Designing a nanobody against the chemotaxis protein CheW

Target, CheW: MNQKKNNANLSHRSRYLIFHLEDEVFAVDIMSVREIIAMMKTTPIPKTPRYIKGVMNLRGNIIPVIDLRLKFQMPEKEPEMDTAIIILQVGEADIGFIVDHVEEVATIGDEQLSDAPAFGTTVNTDFIHKIARYDDRVIMILDVDKAFNLDELRDLENLAKTS

Starting nanobody, numbered sequentially along the chain: QVQLQESGGGLVQAGGSLRLSCAASGTISSNYKAGWYRQAPGKERELVAGILASGLTYYADSVKSRFTISRDNAKNTVYLQMNSLKPEDTAVYYCAAARTSDLRYKYWGQGTQVTVSS

The predicted pose of the binder on its target:
């Protein structure tokens, strides 16, 4: 049956790009992913937060690069052979996110998703959209637009405009 | 159990092309990801291109648009088409594979030399 109607949600199953930070498993909606590239050197920008590793010139586009470990207050880690950059749209800018490695694309149905549990008062959980139970694992589904406050988004968008 | 063997390396002039092949002796199925790495003398091994079990591809920026990774599941073979080669591409190229459940690439080939003369 050809389902052209949008009121039933064309898919109750969505595809996610699964990646790792430390021992934690994360995912983002694959439709938000612009590109994945191997780790590359960045040009540091003075007076930026530690989680901003700088910018890279990706075929003429200036892309700010974020260390997600540092953004989530995890220990810093030197890039390794599997270290990758996932390029996502955040606000009006394309932003590169350093991750420990990319695992795979998975199709996850709504029945496997649940709301993120409440955490303590010192951790902002707005960036955790849902929790998925997939393949006997718990995967944290990120909403990267919510990982940044308005000042941070402004900084990232300004860096993306620098040329 | 998967064993990988690369072929197609050699000497080529700058601007030329080569196609590397990575034949697998075990089943490489939709449950596997694969990649090409390279190591130049005195440098660390680096990712050149990867292809996930889903078919999603990704590249080092230095080779984007010049190199293309692909796979032929019927032949249990992964390819790296290398165009517009530069002397900086000179390295030993390694094929790697892992099941999607593996955290790191588990199976590696022995490598094939690519030498690009100026």
């Amino acid at each position: 049956m050809n389902q052209k109607k949008n009121n039933a949600n064309l898919s109750h199953r969505s595809r996610y790009l699964i990646f790792h930070l430390e021992d934690e498993v994360f995912a983002v909606d694959i439709m938000s992913v612009r590109e994945i590239i191997a780790m590359m050197k960045t040009t540091p920008i003075p007076k930026t937060p530690r989680y901003i590793k700088g910018v890279m010139n990706l075929r003429g586009n200036i892309i700010p690069v974020i260390d997600l470990r540092l953004k989530f207050q995890m220990p810093e880690k030197e890039p390794e052979m599997d270290t990758a950059i996932i390029i996502l749209q955040v606000g009006e800018a394309d932003i590169g996110f350093i991750v420990d490695h990319v695992e795979e694309v998975a199709t996850i149905g709504d029945e496997q998703l649940s709301d993120a549990p409440a955490f303590g008062t010192t951790v902002n959980t707005d960036f955790i959209h849902k929790i998925a139970r997939y393949d006997d694992r718990v995967i944290m589904i990120l909403d990267v637009d919510k990982a940044f406050n308005l000042d941070e988004l402004r900084d990232l968008e300004n860096l993306a405009k620098t040329s | 159990q998967v064993q990988l063997q690369e072929s197609g390396g050699g000497l080529v002039q700058a601007g030329g092309s080569l196609r590397l092949s990575c034949a697998a002796s075990g089943t490489i199925s939709s449950n596997y990801k694969a990649g090409w790495y390279r190591q130049a003398p005195g440098k660390e091994r680096e990712l050149v291109a990867g292809i996930l079990a889903s078919g999603l591809t990704y590249y080092a920026d230095s080779v984007k648009s010049r190199f293309t990774i692909s796979r032929d599941n019927a032949k249990n073979t992964v390819y790296l088409q290398m165009n517009s080669l530069k002397p900086e591409d000179t390295a030993v190229y390694y094929c790697a594979a892992a099941r999607t459940s593996d955290l790191r690439y588990k199976y590696w080939g022995q490598g094939t030399q690519v030498t690009v003369s100026s």

All structures and outcomes here are computed rather than measured, with each effect judged by comparing predicted interfaces.

1. The nanobody takes L to I at position 52, L to S at position 56 and L to V at position 103. Predicted binding is much weaker. In the starting design, L52 of CDR2 rests on target E104, and L103 of CDR3 on target H20 and H101. The candidate has no reliable pose, and the three effects cannot be separated.

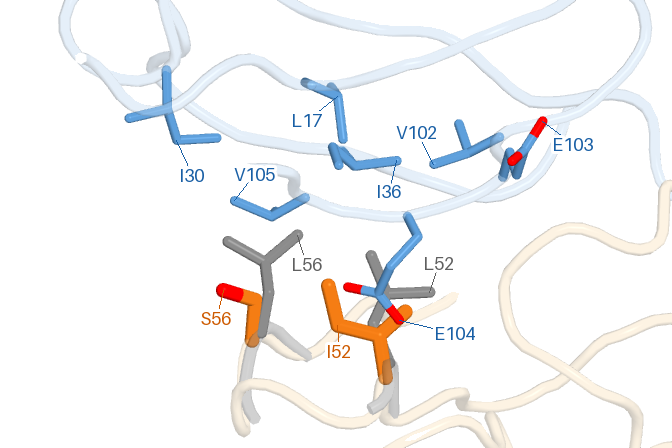
L to I at position 52 and L to S at position 56, overlaid on the starting pose near target I36 and E104, with old side chains gray, new ones orange and target residues blue. Throughout, dashed lines are the polar contacts of just the one model drawn; the text goes by what most predictions agree on, which may be fewer bonds.

2. K to R at position 33, in CDR1, comes with T to G at position 100, in CDR3. Predicted affinity increases, and this candidate becomes the incumbent. R33 lies against target H101, which the lysine only grazed, while G100 gives up the threonine's packing on target E104. Elsewhere, binder Y37 gains a hydrogen bond to the target M81 backbone, and binder L52 and Y58 reach target E103 and V102, respectively. The interface may settle more closely, through either mutation or both.

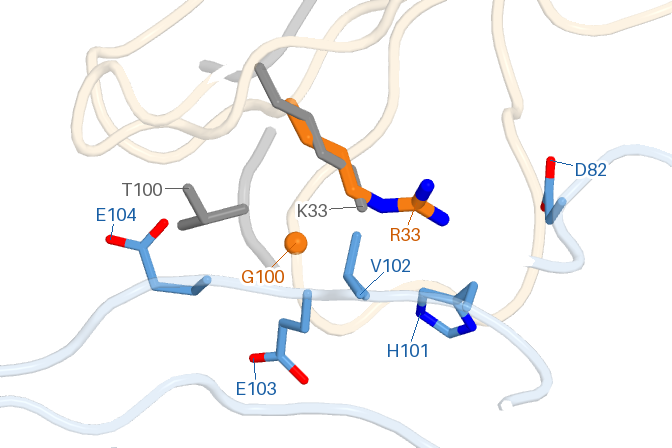
K to R at position 33 and T to G at position 100, near target H101 and E104.

3. Next come R to H at position 33, Y to I at position 58 and S to A at position 101. Predicted affinity decreases sharply, with no dependable pose. The incumbent's Y58, in CDR2, covers target I36 and V102. Isoleucine may fill that hydrophobic patch less well, though losing R33 could also matter.

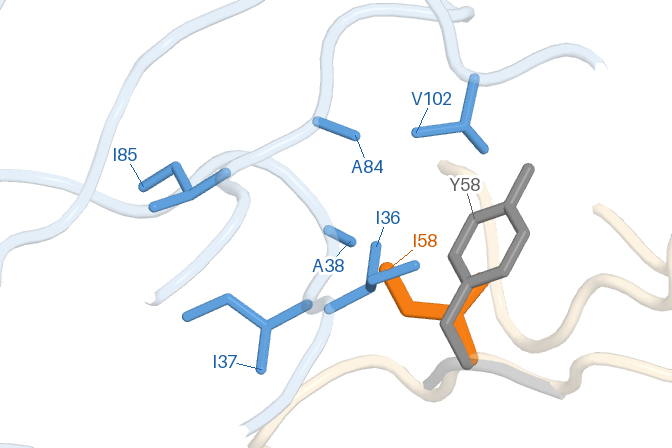
Y to I at position 58, overlaid on the incumbent's pose near target I36 and V102.

4. Pairing G to Y at position 100 with L to K at position 103 is predicted to weaken binding greatly. Both incumbent residues only brush the area around target H20 and H101. The new placement is uncertain, but a ring in place of glycine could crowd the loop.

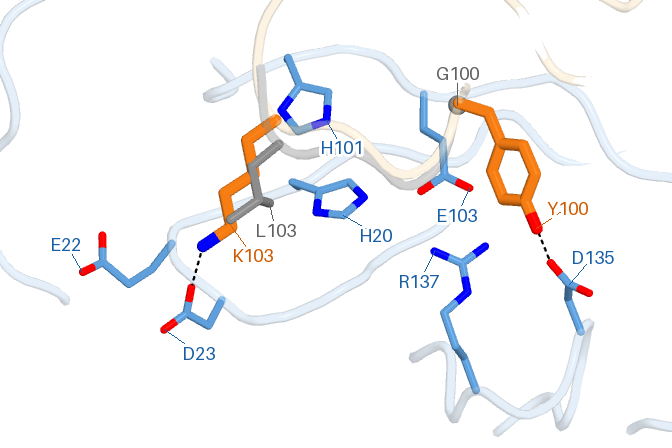
G to Y at position 100 and L to K at position 103, near target H20 and H101.

5. This candidate carries S to N at position 54, G to N at position 100 and Y to S at position 105. Predicted binding is far weaker, and no clear pose emerges. Removing the Y105 ring from against target D82 is one possible cost, and losing glycine's flexibility is another.

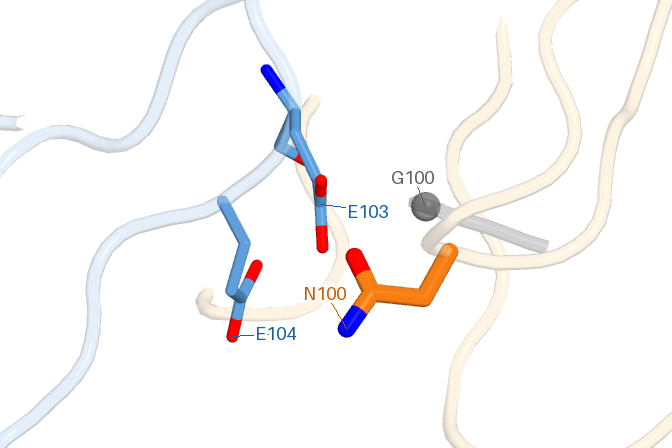
G to N at position 100, overlaid on the incumbent's pose near target E103 and E104.

6. With Y to R at position 58, G to H at position 100 and L to S at position 103, predicted affinity decreases steeply. The pose is unreliable. Arginine would bring a charge to the nonpolar target I36 and V102, a plausible mismatch that this combination cannot isolate.

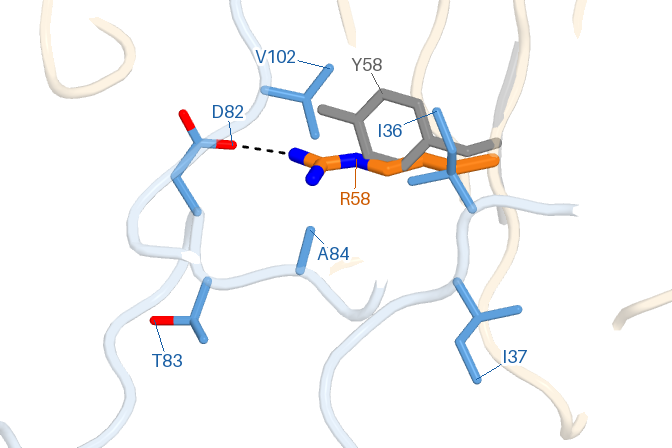
Y to R at position 58, near target I36 and V102.

7. The mutations are R to N at position 33, D to S at position 102 and L to E at position 103. Predicted binding is weaker. N33 trades packing on target H101 for a hydrogen bond to the target E103 backbone, S102 loses a backbone hydrogen bond to target H101, and the binder's new glutamate finds no steady partner. Binder R104 replaces Y105 against target D82, and binder S101 meets target E104. These gains apparently fail to offset the looser hold on target H101.

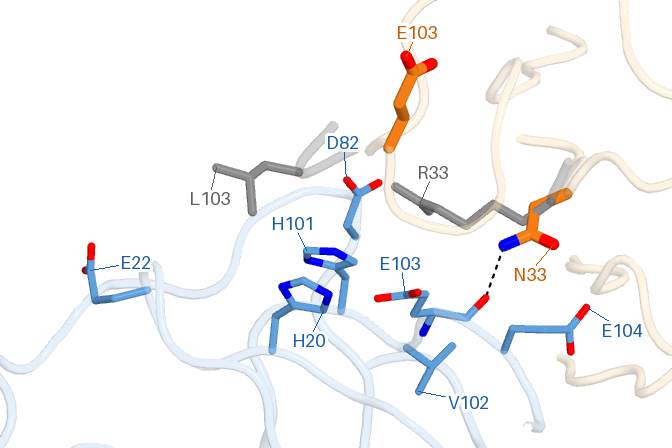
R to N at position 33 and L to E at position 103, near target D82, H101 and E103.

8. Together, L to V at position 52, S to N at position 101 and Y to I at position 105 are predicted to weaken binding severely. Smaller side chains might not reach target V102 to E104, as L52 does, or target D82, as Y105 does. Without a trustworthy pose, this remains conjecture.

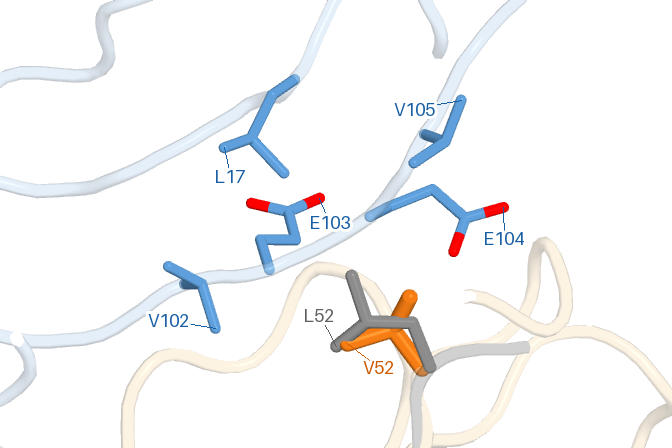
L to V at position 52, overlaid on the incumbent's pose near target V102 to E104.

9. S to F at position 54 is tried alone, and predicted binding is much weaker. The serine sits lightly against target E104 and V105. The candidate cannot be placed with confidence, but a bulky nonpolar ring probably suits this spot beside a carboxylate poorly.

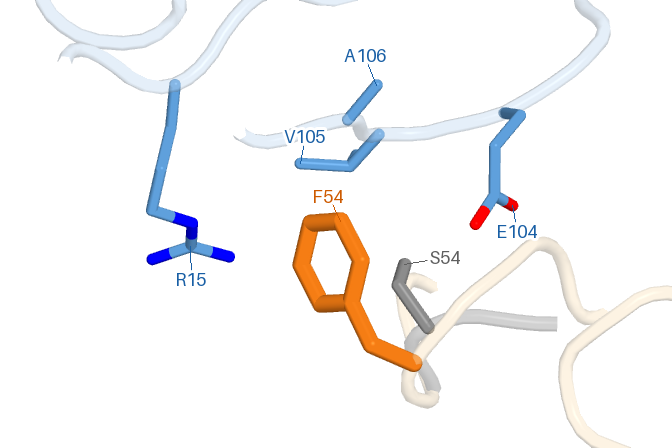
S to F at position 54, overlaid on the incumbent's pose near target E104 and V105.

10. S to G at position 101 leaves predicted affinity essentially unchanged, so the incumbent stays. Both residues merely skim target H20, E103 and R137, suggesting that the serine hydroxyl contributes little.

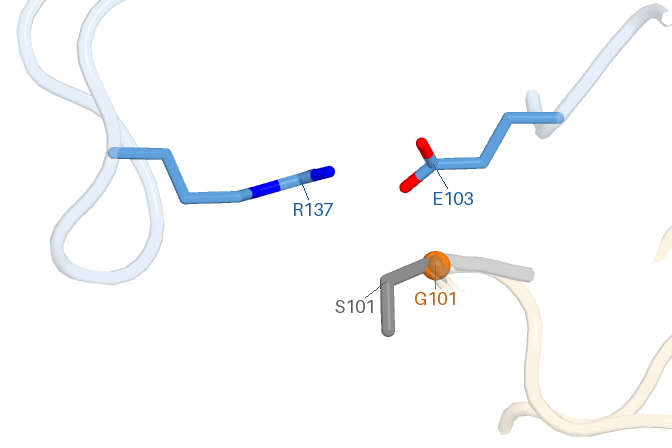
S to G at position 101, near target E103 and R137.

11. Here A to Q at position 53 joins S to A at position 54 and R to L at position 104. Predicted affinity decreases greatly, leaving no credible pose. In the incumbent, the A53 backbone hydrogen bonds to target E104, and R104 forms a salt bridge with target E80. Leucine cannot keep that charge pair, and glutamine might disturb the CDR2 fit.

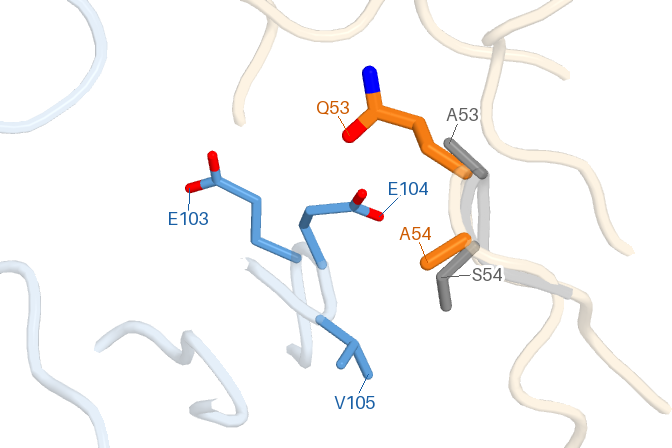
A to Q at position 53 and S to A at position 54, overlaid on the incumbent's pose near target E104.

12. L to P at position 103 is predicted to strengthen binding, and it is carried forward. The leucine made only glancing contacts, as does the proline, with target D82 and H101. Contacts do not explain the gain. Because proline restricts the backbone, it may hold CDR3 in a useful shape.

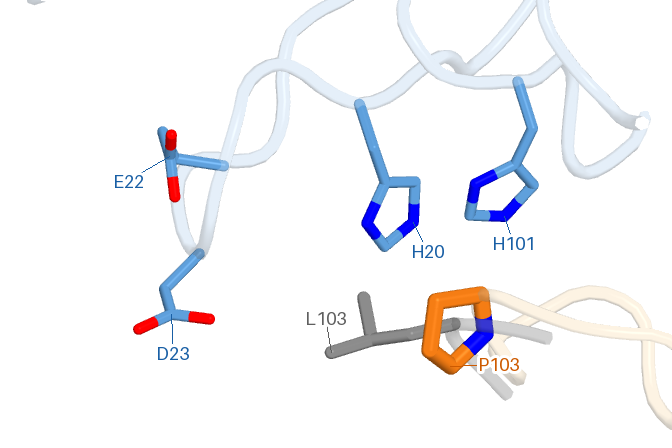
L to P at position 103, near target H20 and H101.

13. After L to G at position 56, S to N at position 101 and R to L at position 104, predicted binding is far weaker. The pose is uncertain, but the candidate lacks both the leucine that leans on target V105 and the arginine that pairs with target E80. Either loss could be costly.

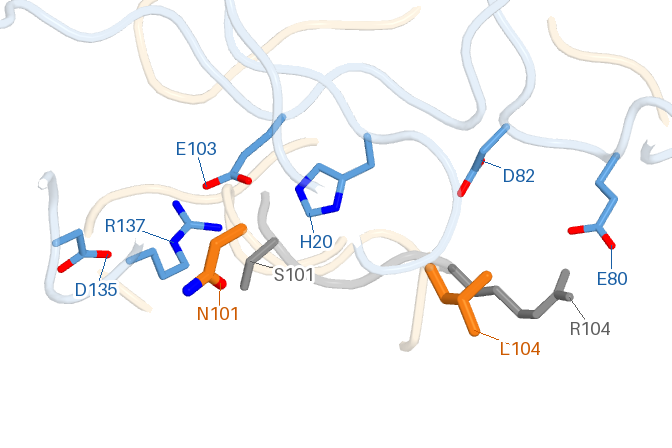
S to N at position 101 and R to L at position 104, overlaid on the incumbent's pose near target E80 and R137.

14. S to R at position 54 is combined with Y to R at position 58 and P to I at position 103. Predicted affinity decreases sharply, with no settled pose. The incumbent's S54 hydrogen bonds to target E104. Its replacement cannot be judged separately, since the ring on target I36 and V102 and the favorable proline disappear too.

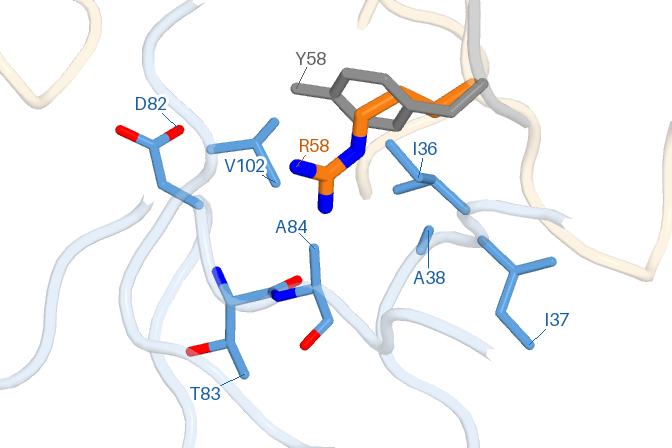
Y to R at position 58, overlaid on the incumbent's pose near target I36 and V102.

15. S to R at position 54 is combined with T to A at position 57 and S to R at position 101. Predicted binding is stronger, and all three enter the incumbent. R54 keeps the backbone hydrogen bond to target E104 and adds packing and a salt bridge there. R101 reaches target D135, forming a salt bridge and a hydrogen bond to its backbone, and lies against target R137 despite their like charges. Position 57 makes no lasting contact before or after. The new charge pairs probably supply the gain, which shows that a mutation from a losing combination can still be useful.

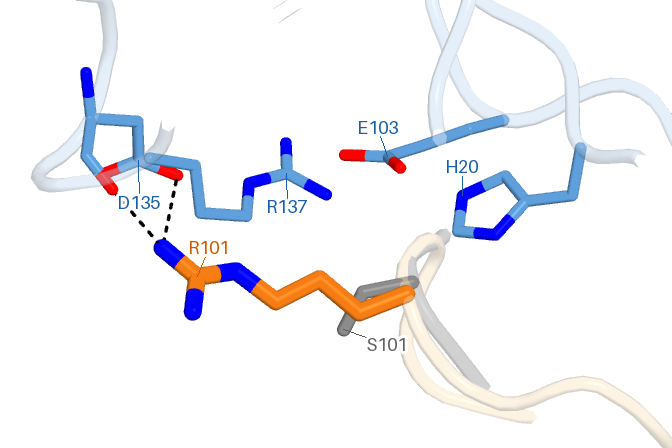
S to R at position 101, near target D135 and R137.

16. R to Y at position 54, on its own, is predicted to weaken binding greatly. Tyrosine only grazes target E104 and V105, losing the salt bridge, packing and backbone hydrogen bond. As with phenylalanine earlier, an aromatic ring seems ill suited here.

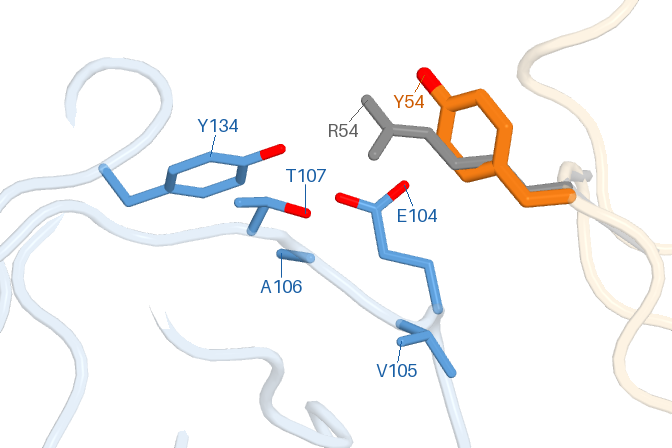
R to Y at position 54, near target E104 and V105.

17. With R to W at position 101, predicted affinity decreases steeply. Tryptophan loses both links to target D135. Binder R33 also leaves target H101, binder L52 leaves target V102, and binder Y37 loses its bond to the target M81 backbone, suggesting that the bulky ring shifts the wider interface.

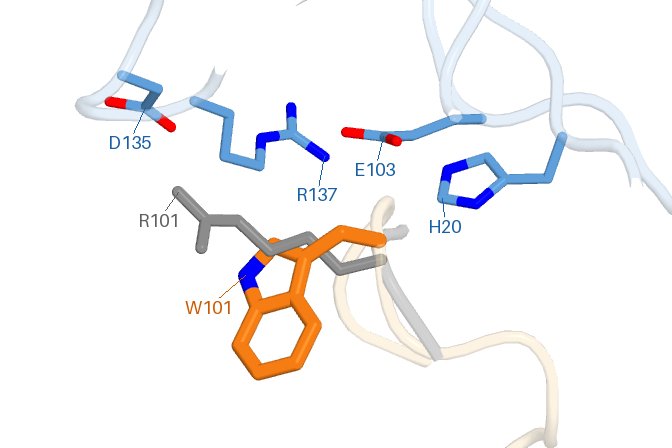
R to W at position 101, near target D135 and R137.

The best design is candidate 15, whose predicted binding is far stronger than the starting design's and whose interface is modelled with confidence. It carries R33, R54, A57, G100, R101 and P103.

Final nanobody: QVQLQESGGGLVQAGGSLRLSCAASGTISSNYRAGWYRQAPGKERELVAGILARGLAYYADSVKSRFTISRDNAKNTVYLQMNSLKPEDTAVYYCAAARGRDPRYKYWGQGTQVTVSS

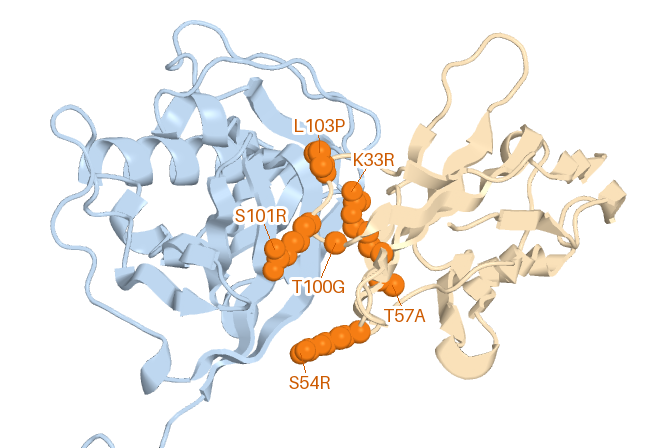
The final complex, with CheW pale blue, the nanobody pale orange and side chains that differ from the start as orange spheres.

Against CheW, the predictions favor arginines that reach acidic residues. The clearest cases are binder R54 with target E104 and binder R101 with target D135. Binder R33 and R104 pair with target D82 and E80 in the final model, though they were only tested in combinations. In CDR3, proline is favored at position 103, and glycine at position 100 is favored together with R33.

The predictions also favor keeping the nonpolar packing of binder L52, L56 and Y58 across target I36 and V102 to V105, and of binder Y105 on target D82. The framework contributes contacts that were never varied: Y37, R45 and W108 surround target M81, while D61 and K64 pair with target R59 and E35.

The predictions argue most directly against aromatic rings at binder position 54 and tryptophan at position 101. More tentatively, they disfavor enlarging G100 or replacing Y58, R104 or Y105.